Minibinder mutations against a Catenibacterium AbiEii/AbiGii family protein

The target was a nucleotidyl transferase AbiEii/AbiGii toxin family protein from Catenibacterium.

Target sequence: MYLTPAQIKGKIKNLAKKNGTDPIALLRIYMMERFLERIRYSKYKDDFIIKGGILVTSMIGIAMRSTMDIDTTIRNFDLTKEETTKIISEIKNLVLDDHIEFVLKDVLDVMDNMEYPGLRVHIDAKLEELVVPIKIDISTGDVITPNEIKYEYPLLLEERTGTTSRKSTSQTEISLLIQ

Starting minibinder sequence: NIDSKIEDIEFNILLLQQDIRELEREGVDRRIIRKLYRILRILQRLFDRVEEAKKGGAPDDVIDAPIRPAFAVIAVLPELIFRTEVEVERARNQ

Structure prediction before any mutation:
Amino acid sequence: MYLTPAQIKGKIKNLAKKNGTDPIALLRIYMMERFLERIRYSKYKDDFIIKGGILVTSMIGIAMRSTMDIDTTIRNFDLTKEETTKIISEIKNLVLDDHIEFVLKDVLDVMDNMEYPGLRVHIDAKLEELVVPIKIDISTGDVITPNEIKYEYPLLLEERTGTTSRKSTSQTEISLLIQ
Amino acid sequence: NIDSKIEDIEFNILLLQQDIRELEREGVDRRIIRKLYRILRILQRLFDRVEEAKKGGAPDDVIDAPIRPAFAVIAVLPELIFRTEVEVERARNQ
Repeated sequence: MYLTPAQIKGKIKNLAKKNGTDPIALLRIYMMERFLERIRYSKYKDDFIIKGGILVTSMIGIAMRSTMDIDTTIRNFDLTKEETTKIISEIKNLVLDDHIEFVLKDVLDVMDNMEYPGLRVHIDAKLEELVVPIKIDISTGDVITPNEIKYEYPLLLEERTGTTSRKSTSQTEISLLIQ
Repeated sequence: NIDSKIEDIEFNILLLQQDIRELEREGVDRRIIRKLYRILRILQRLFDRVEEAKKGGAPDDVIDAPIRPAFAVIAVLPELIFRTEVEVERARNQ
């Protein structure tokens, strides 16, 4: 069992107050984590290699700002808009009991950073009447192998299961690019 | 329920504030920014009416009256913000 919508919103407000941070920044991080968990359960979990932006937020605490973006590369696929749309649609349609719905808005070409071509995926994360935009930036630059690891990303909020309180989900596995 | 709706309005006001500030930093047309600030002020006034009615112990139908137009306004924000962001991104990529 995942947190209810009321619990999510309440816990984010409390965490923001405790740490003196913007609750919207934490909400965006939370929504990005819900998408990362869907990647983990998808057939693409080993193909998405996350670059370090979201990791920096988790390591230096909540006071520092992640971007609004998940920076990633995808191995083993041609990165056309069409193929990216297909992959993202498969991931976003995975149903978790976390009350989050993802709506794909568009996949656009970008020439951000270092003049490499890439794609930006615009997604709305919906929680009841709250709609939070997130972005996933996908680059096609050279993949540096073997500089990736399986990393247990610590989640912003602890998810609980069952009535026994025996186990909670506090991590999700990602493939992380180390440099 | 009413409390959940009020909380959603509050979060959407905070989200709009952050979105406007980011669009300002990116140099978006001041006419668009002024329109977004007008929308923000409308939401804030509706939220204040909701909070005043609830603090005064008003029945749920009285509290709900300003909630409905607040959500109508909120419903158009994601597309408006998205299209504004895409225009800025296109300008940067030129």

All structures and outcomes here were computed, and none has been checked by experiment.

Round 1. Under E79R, predicted binding to the target was worse than for the starting design. Glu79, on the binder's third helix, had formed a salt bridge with Lys105 on a strand of the target. Arg79 made no lasting contact with the target. Reversing the charge removed the ion pair and put a positive side chain near a lysine, which probably explained the loss. The starting design remained the parent.

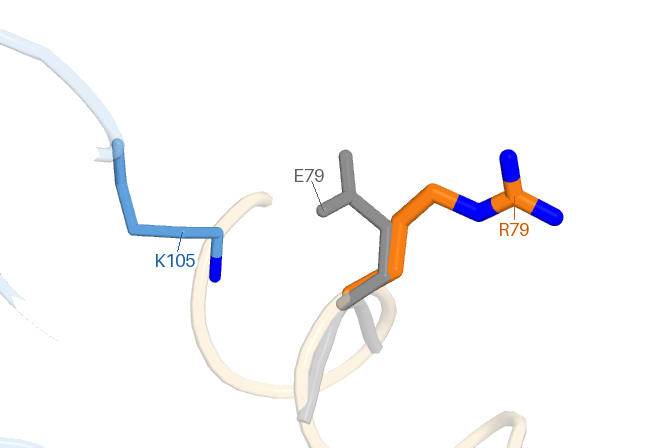
E79R beside target Lys105, with the old side chain in gray, the new one in orange and target residues in blue. These views use one predicted model apiece and draw its polar contacts as dashes; a bond that most other predictions lack is treated as absent in the text.

Round 2. On this prediction, N12A made binding about the same as the parent's. Asn12, on the binder's first helix, had hydrogen-bonded to the backbone of Glu129 in a target loop. Alanine has no side-chain group for such a bond and only grazed target Leu130. Elsewhere, the backbone of binder Ser4 gained a hydrogen bond to target Lys9, and binder Phe11 reached target Leu27. Either the asparagine's bond was worth little or these gains offset it. The mutation was not kept.

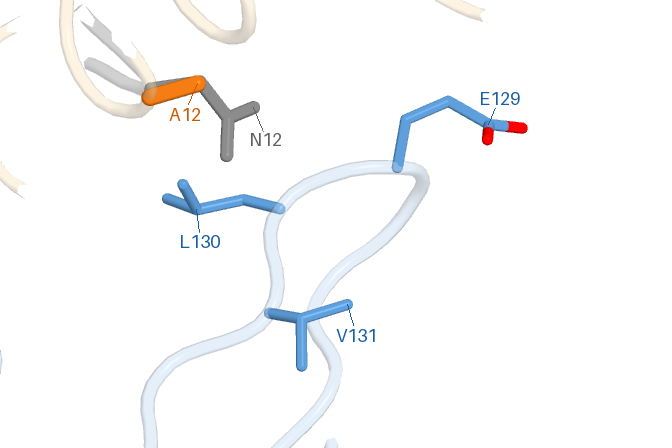
N12A with target Glu129, Leu130 and Val131.

Round 3. The Q18N variant was predicted to bind the target more strongly than the parent. Gln18, on the first helix, had hydrogen-bonded to target Asp22 and Arg28 while resting against Ile24. Asn18 kept the Arg28 bond and the Ile24 contact, though the bond to Asp22 was absent from this model. The contacts alone did not account for the gain. One possibility is that asparagine, which offers the same amide on a side chain one carbon shorter, had less flexibility to give up on binding. Q18N was carried forward as the new parent.

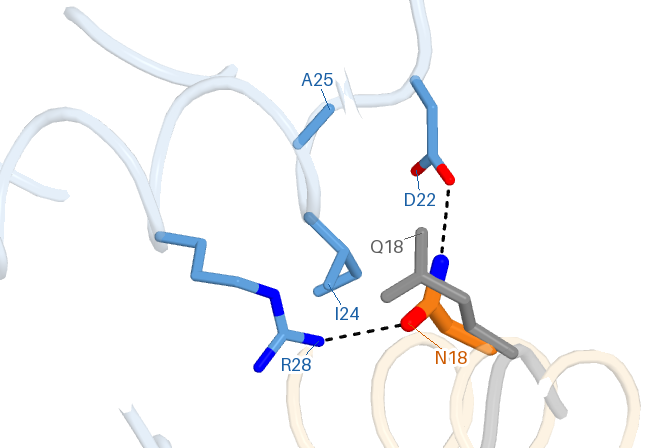
Q18N with target Asp22, Ile24, Ala25 and Arg28.

Round 4. In the modelled complex, F11L was a roughly affinity-neutral change. Phe11, on the first helix, had lain against target Lys9, Lys13 and Leu130, and Leu11 touched the same residues. Although lysine ends in a charge, its long hydrocarbon stem can support a nonpolar neighbour. Leucine apparently covered these stems and Leu130 well enough that an aromatic ring was unnecessary. The parent kept Phe11.

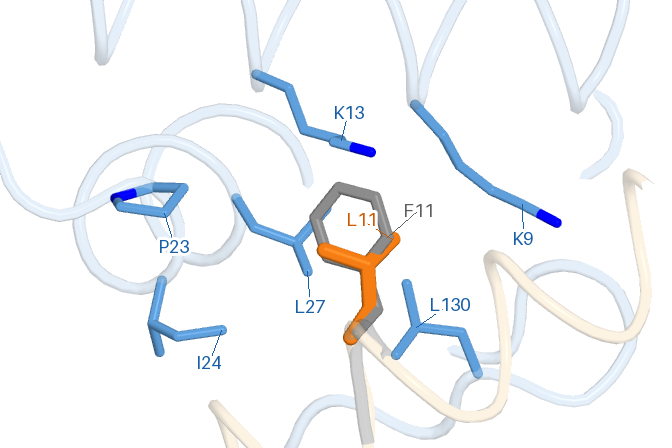
F11L with target Lys9, Lys13, Pro23, Ile24, Leu27 and Leu130.

Round 5. F82M in the binder was expected to lower affinity for the target. Phe82, on the third helix, had rested on the target's strands at Lys105 and His122. Met82 still touched His122 but traded Lys105 for Asp106. Both side chains are hydrophobic, so shape was the likelier cause: a flat, rigid ring may cover this surface better than a narrow, flexible chain. The mutation was dropped.

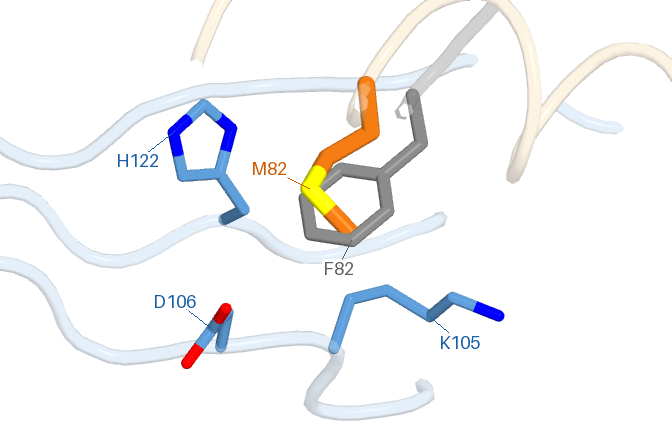
F82M with target Lys105, Asp106 and His122.

Round 6. Under E89D, modelled binding was worse than the parent's. Glu89, toward the end of the third helix, had made a salt bridge with target Arg120 and a hydrogen bond with His122. Asp89 preserved both and also touched target Leu108. Other contacts appeared too, with binder Leu15 against target Val132, binder Phe82 against target Asp106, and binder Glu26 paired with target Lys135. Nothing in these contacts explained the decline. The shorter acid may have reached its partners with poorer geometry, and aspartate is also generally less favorable in a helix than glutamate. The parent was unchanged.

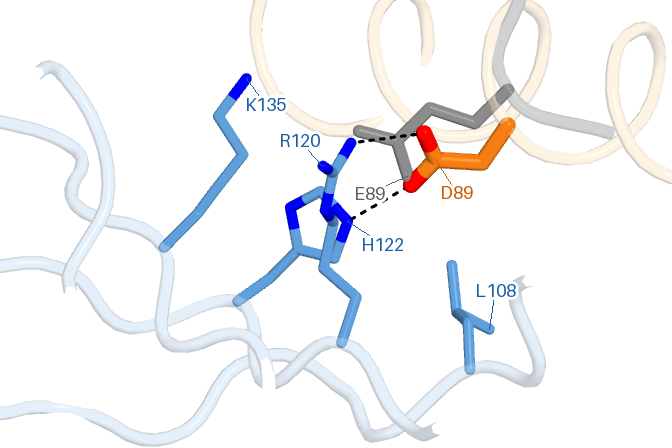
E89D with target Leu108, Arg120, His122 and Lys135.

Round 7. E89R, at the same position, was predicted to make binding weaker. The glutamate's salt bridge to target Arg120 and its hydrogen bond to His122 both disappeared, and Arg89 brought its own positive charge close to Arg120. Repulsion in place of attraction was a likely cause. Together with round 6, this suggested that the site preferred both a negative charge and the length of glutamate. Glu89 stayed.

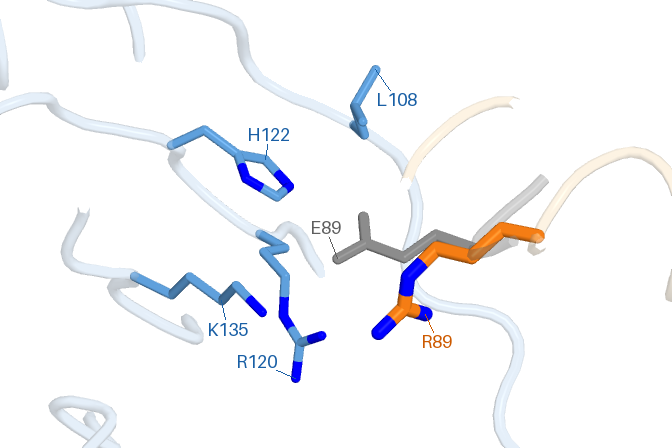
E89R with target Leu108, Arg120, His122 and Lys135.

Round 8. The L14E variant bound less strongly than the parent in the prediction. Leu14, on the first helix, had made a hydrophobic contact with Ile24 on a target helix. Glu14 still lay against Ile24, and binder Phe11 now touched that residue as well. The contact therefore survived, but its chemistry changed. A carboxylate beside isoleucine gives up some of its surrounding water without gaining a charged partner, which plausibly made it a poorer fit than leucine. The mutation was not kept.

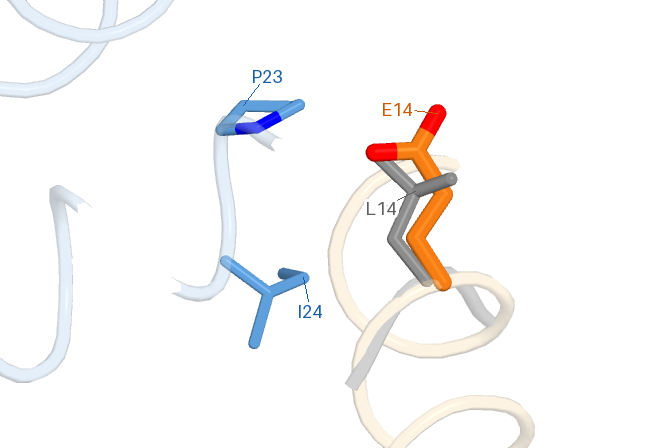
L14E with target Pro23 and Ile24.

Round 9. F11A was computed to be a strongly affinity-reducing change, leaving the variant far behind the parent. Phe11 had covered target Lys9, Lys13 and Leu130. With alanine there, the binder could not be placed on the target with confidence, so no new contacts could be read. Since leucine had been tolerated in round 4, the likely requirement was nonpolar bulk, which a lone methyl group could not supply. The parent again kept Phe11.

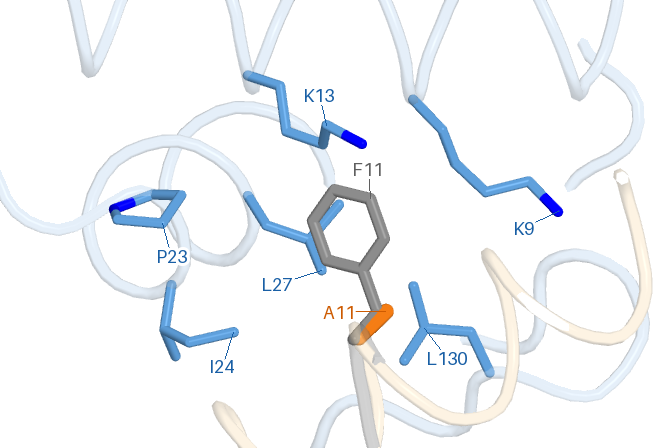
F11A, laid onto the parent's pose, with target Lys9, Lys13, Pro23, Ile24, Leu27 and Leu130.

Round 10. E7D in the binder was expected to leave affinity for the target essentially intact. Glu7, early in the first helix, had leaned on target Lys9 and formed a salt bridge with Lys13. The shorter Asp7 kept the salt bridge but no longer lay against Lys9, which gained a hydrogen bond from binder Ser4. Either acid seemed able to serve here, perhaps because a flexible lysine can adjust to its partner's length. The mutation was not adopted.

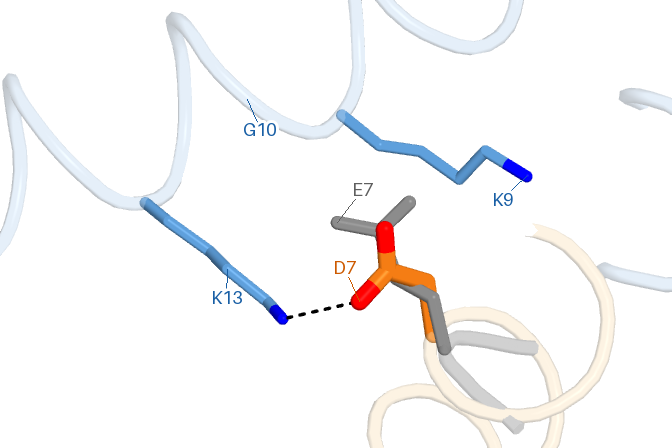
E7D with target Lys9, Gly10 and Lys13.

Round 11. Under D19E, predicted binding was better than the parent's. Asp19, on the first helix, had formed a salt bridge with target Arg28, whereas Glu19 held no persistent contact with the target. The salt bridge between binder Glu7 and target Lys13 was also lost, while binder Phe82 gained a contact with target Asp106. These changes offered no clear explanation for the improvement. Glutamate's greater tendency to form helices may have steadied the binder while preserving its charge, but that remained conjecture. D19E was carried forward, making Q18N/D19E the parent.

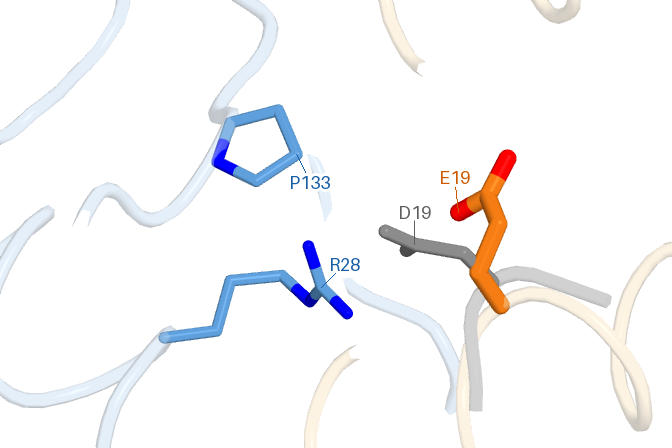
D19E with target Arg28 and Pro133.

Round 12. On this prediction, S4N made little difference to binding. In the parent, Ser4, near the start of the first helix, only brushed Glu128 in a target loop. Asn4 had no consistent contact with the target. Exchanging one small polar residue for another at the fringe of the interface apparently left little to gain or lose. The parent kept Ser4.

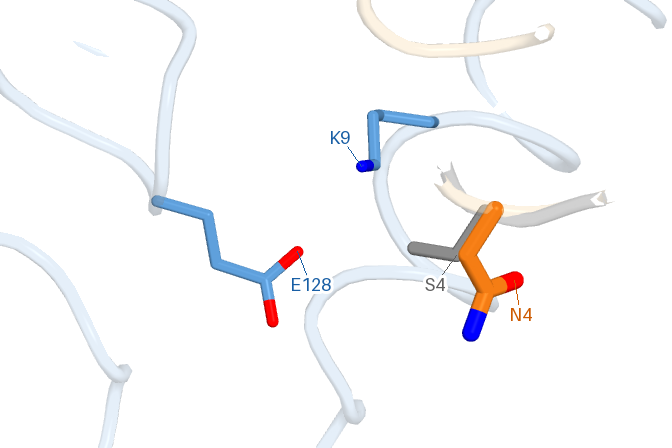
S4N with target Lys9 and Glu128.

Round 13. The F71V variant was modelled as binding about as strongly as the parent. Phe71, on the third helix, had rested against target Glu129. The smaller Val71 no longer stayed in touch with the target, while binder Glu7 gained a contact with target Lys9. A ring lying against a charged loop residue probably contributed little, in contrast to the phenylalanines at binder positions 11 and 82. The mutation was not carried forward.

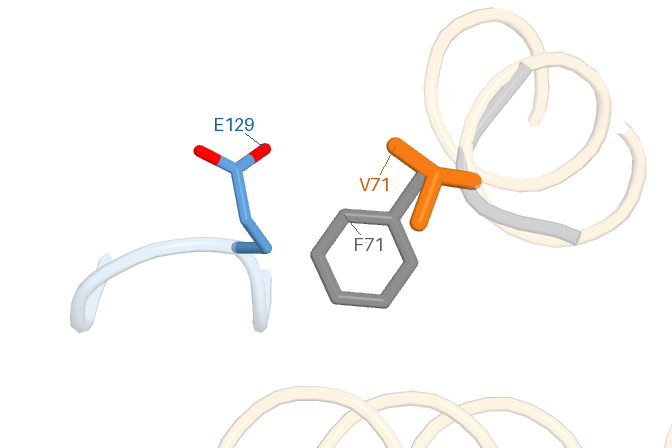
F71V with target Glu129.

Round 14. For the binder in complex with the target, D8S was predicted to be close to affinity-neutral. Asp8, on the first helix, had formed a salt bridge with target Lys9 and touched Glu129, but it also sat near the like charge of Glu128. Ser8 hydrogen-bonded to Lys9 and Glu129 and remained against Glu129. Removing the charge took away an attraction and a repulsion together, and these effects may have roughly cancelled. The parent kept Asp8.

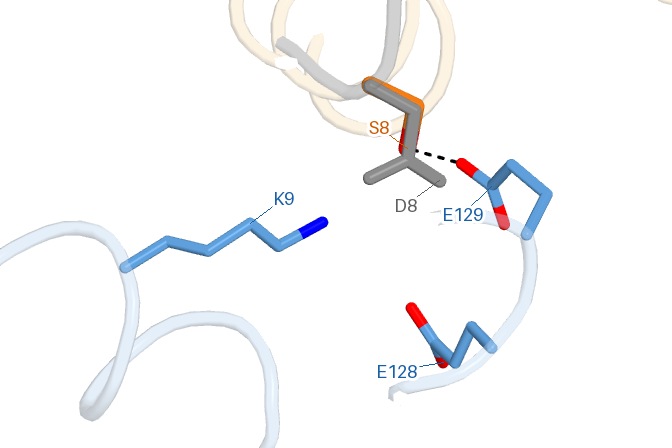
D8S with target Lys9, Glu128 and Glu129.

Round 15. Q44E in the binder was expected to leave affinity about where it was. Position 44 lay on the second helix, and neither glutamine nor glutamate there made a stable contact with the target. The salt bridge between binder Glu7 and target Lys13 reappeared without an evident benefit. The added charge was presumably too far from the interface to matter, and the mutation was not kept.

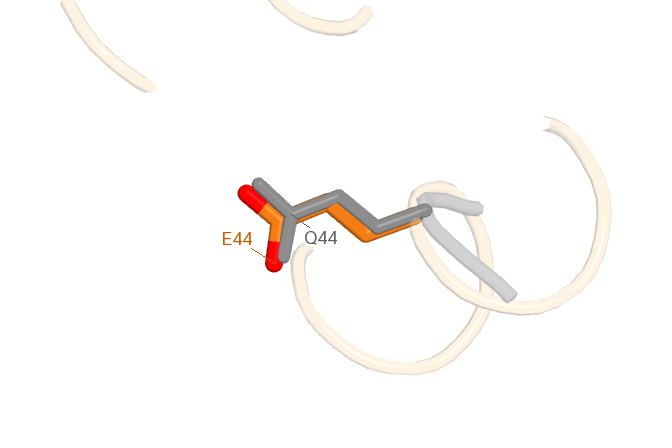
Q44E, with no target residue close enough to be drawn.

The best design overall was Q18N/D19E, which had better predicted binding than the starting design and a confidently modelled interface.

Final sequence: NIDSKIEDIEFNILLLQNEIRELEREGVDRRIIRKLYRILRILQRLFDRVEEAKKGGAPDDVIDAPIRPAFAVIAVLPELIFRTEVEVERARNQ

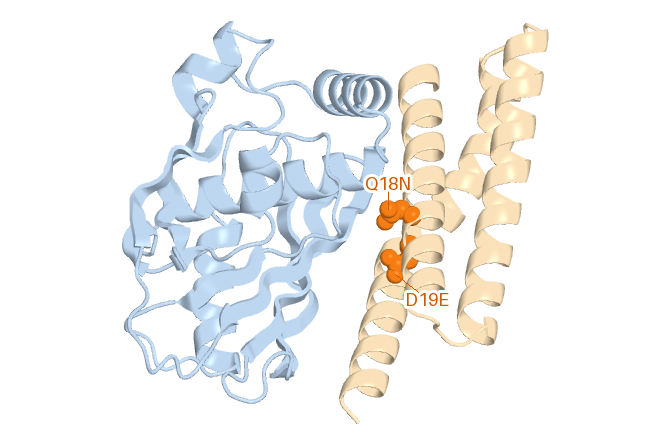
The whole final complex, with the target in pale blue, the binder in pale orange and the side chains that differ from the start as orange spheres.

The predictions favored a binder that met this target with its first and third helices. On the first helix, position 11 needed a large nonpolar side chain against target Lys9, Lys13 and Leu130, with phenylalanine or leucine sufficient. Position 14 favored leucine over glutamate beside target Ile24. Asparagine was preferred to glutamine at 18, and in the final model it hydrogen-bonded to both target Asp22 and Arg28. Glutamate was preferred to aspartate at 19, for reasons the contacts left unclear.

On the third helix, the models favored an acid at 79 facing target Lys105, phenylalanine at 82 over target Lys105, Asp106 and His122, and glutamate at 89 reaching target Arg120 and His122. Other final contacts went untested, including binder Glu10 with target Lys13, Leu15 with Ile24, Arg21 with Asp22, Pro78 with Val131, Glu85 with Lys135 and Val86 with Leu108. Binder positions 4, 7, 8, 12, 44 and 71 each tolerated the one substitution tried. The changes to avoid, on these predictions, were arginine at 79 or 89, a shortened acid at 89, an acid at 14, methionine in place of the ring at 82 and, above all, loss of nonpolar bulk at 11.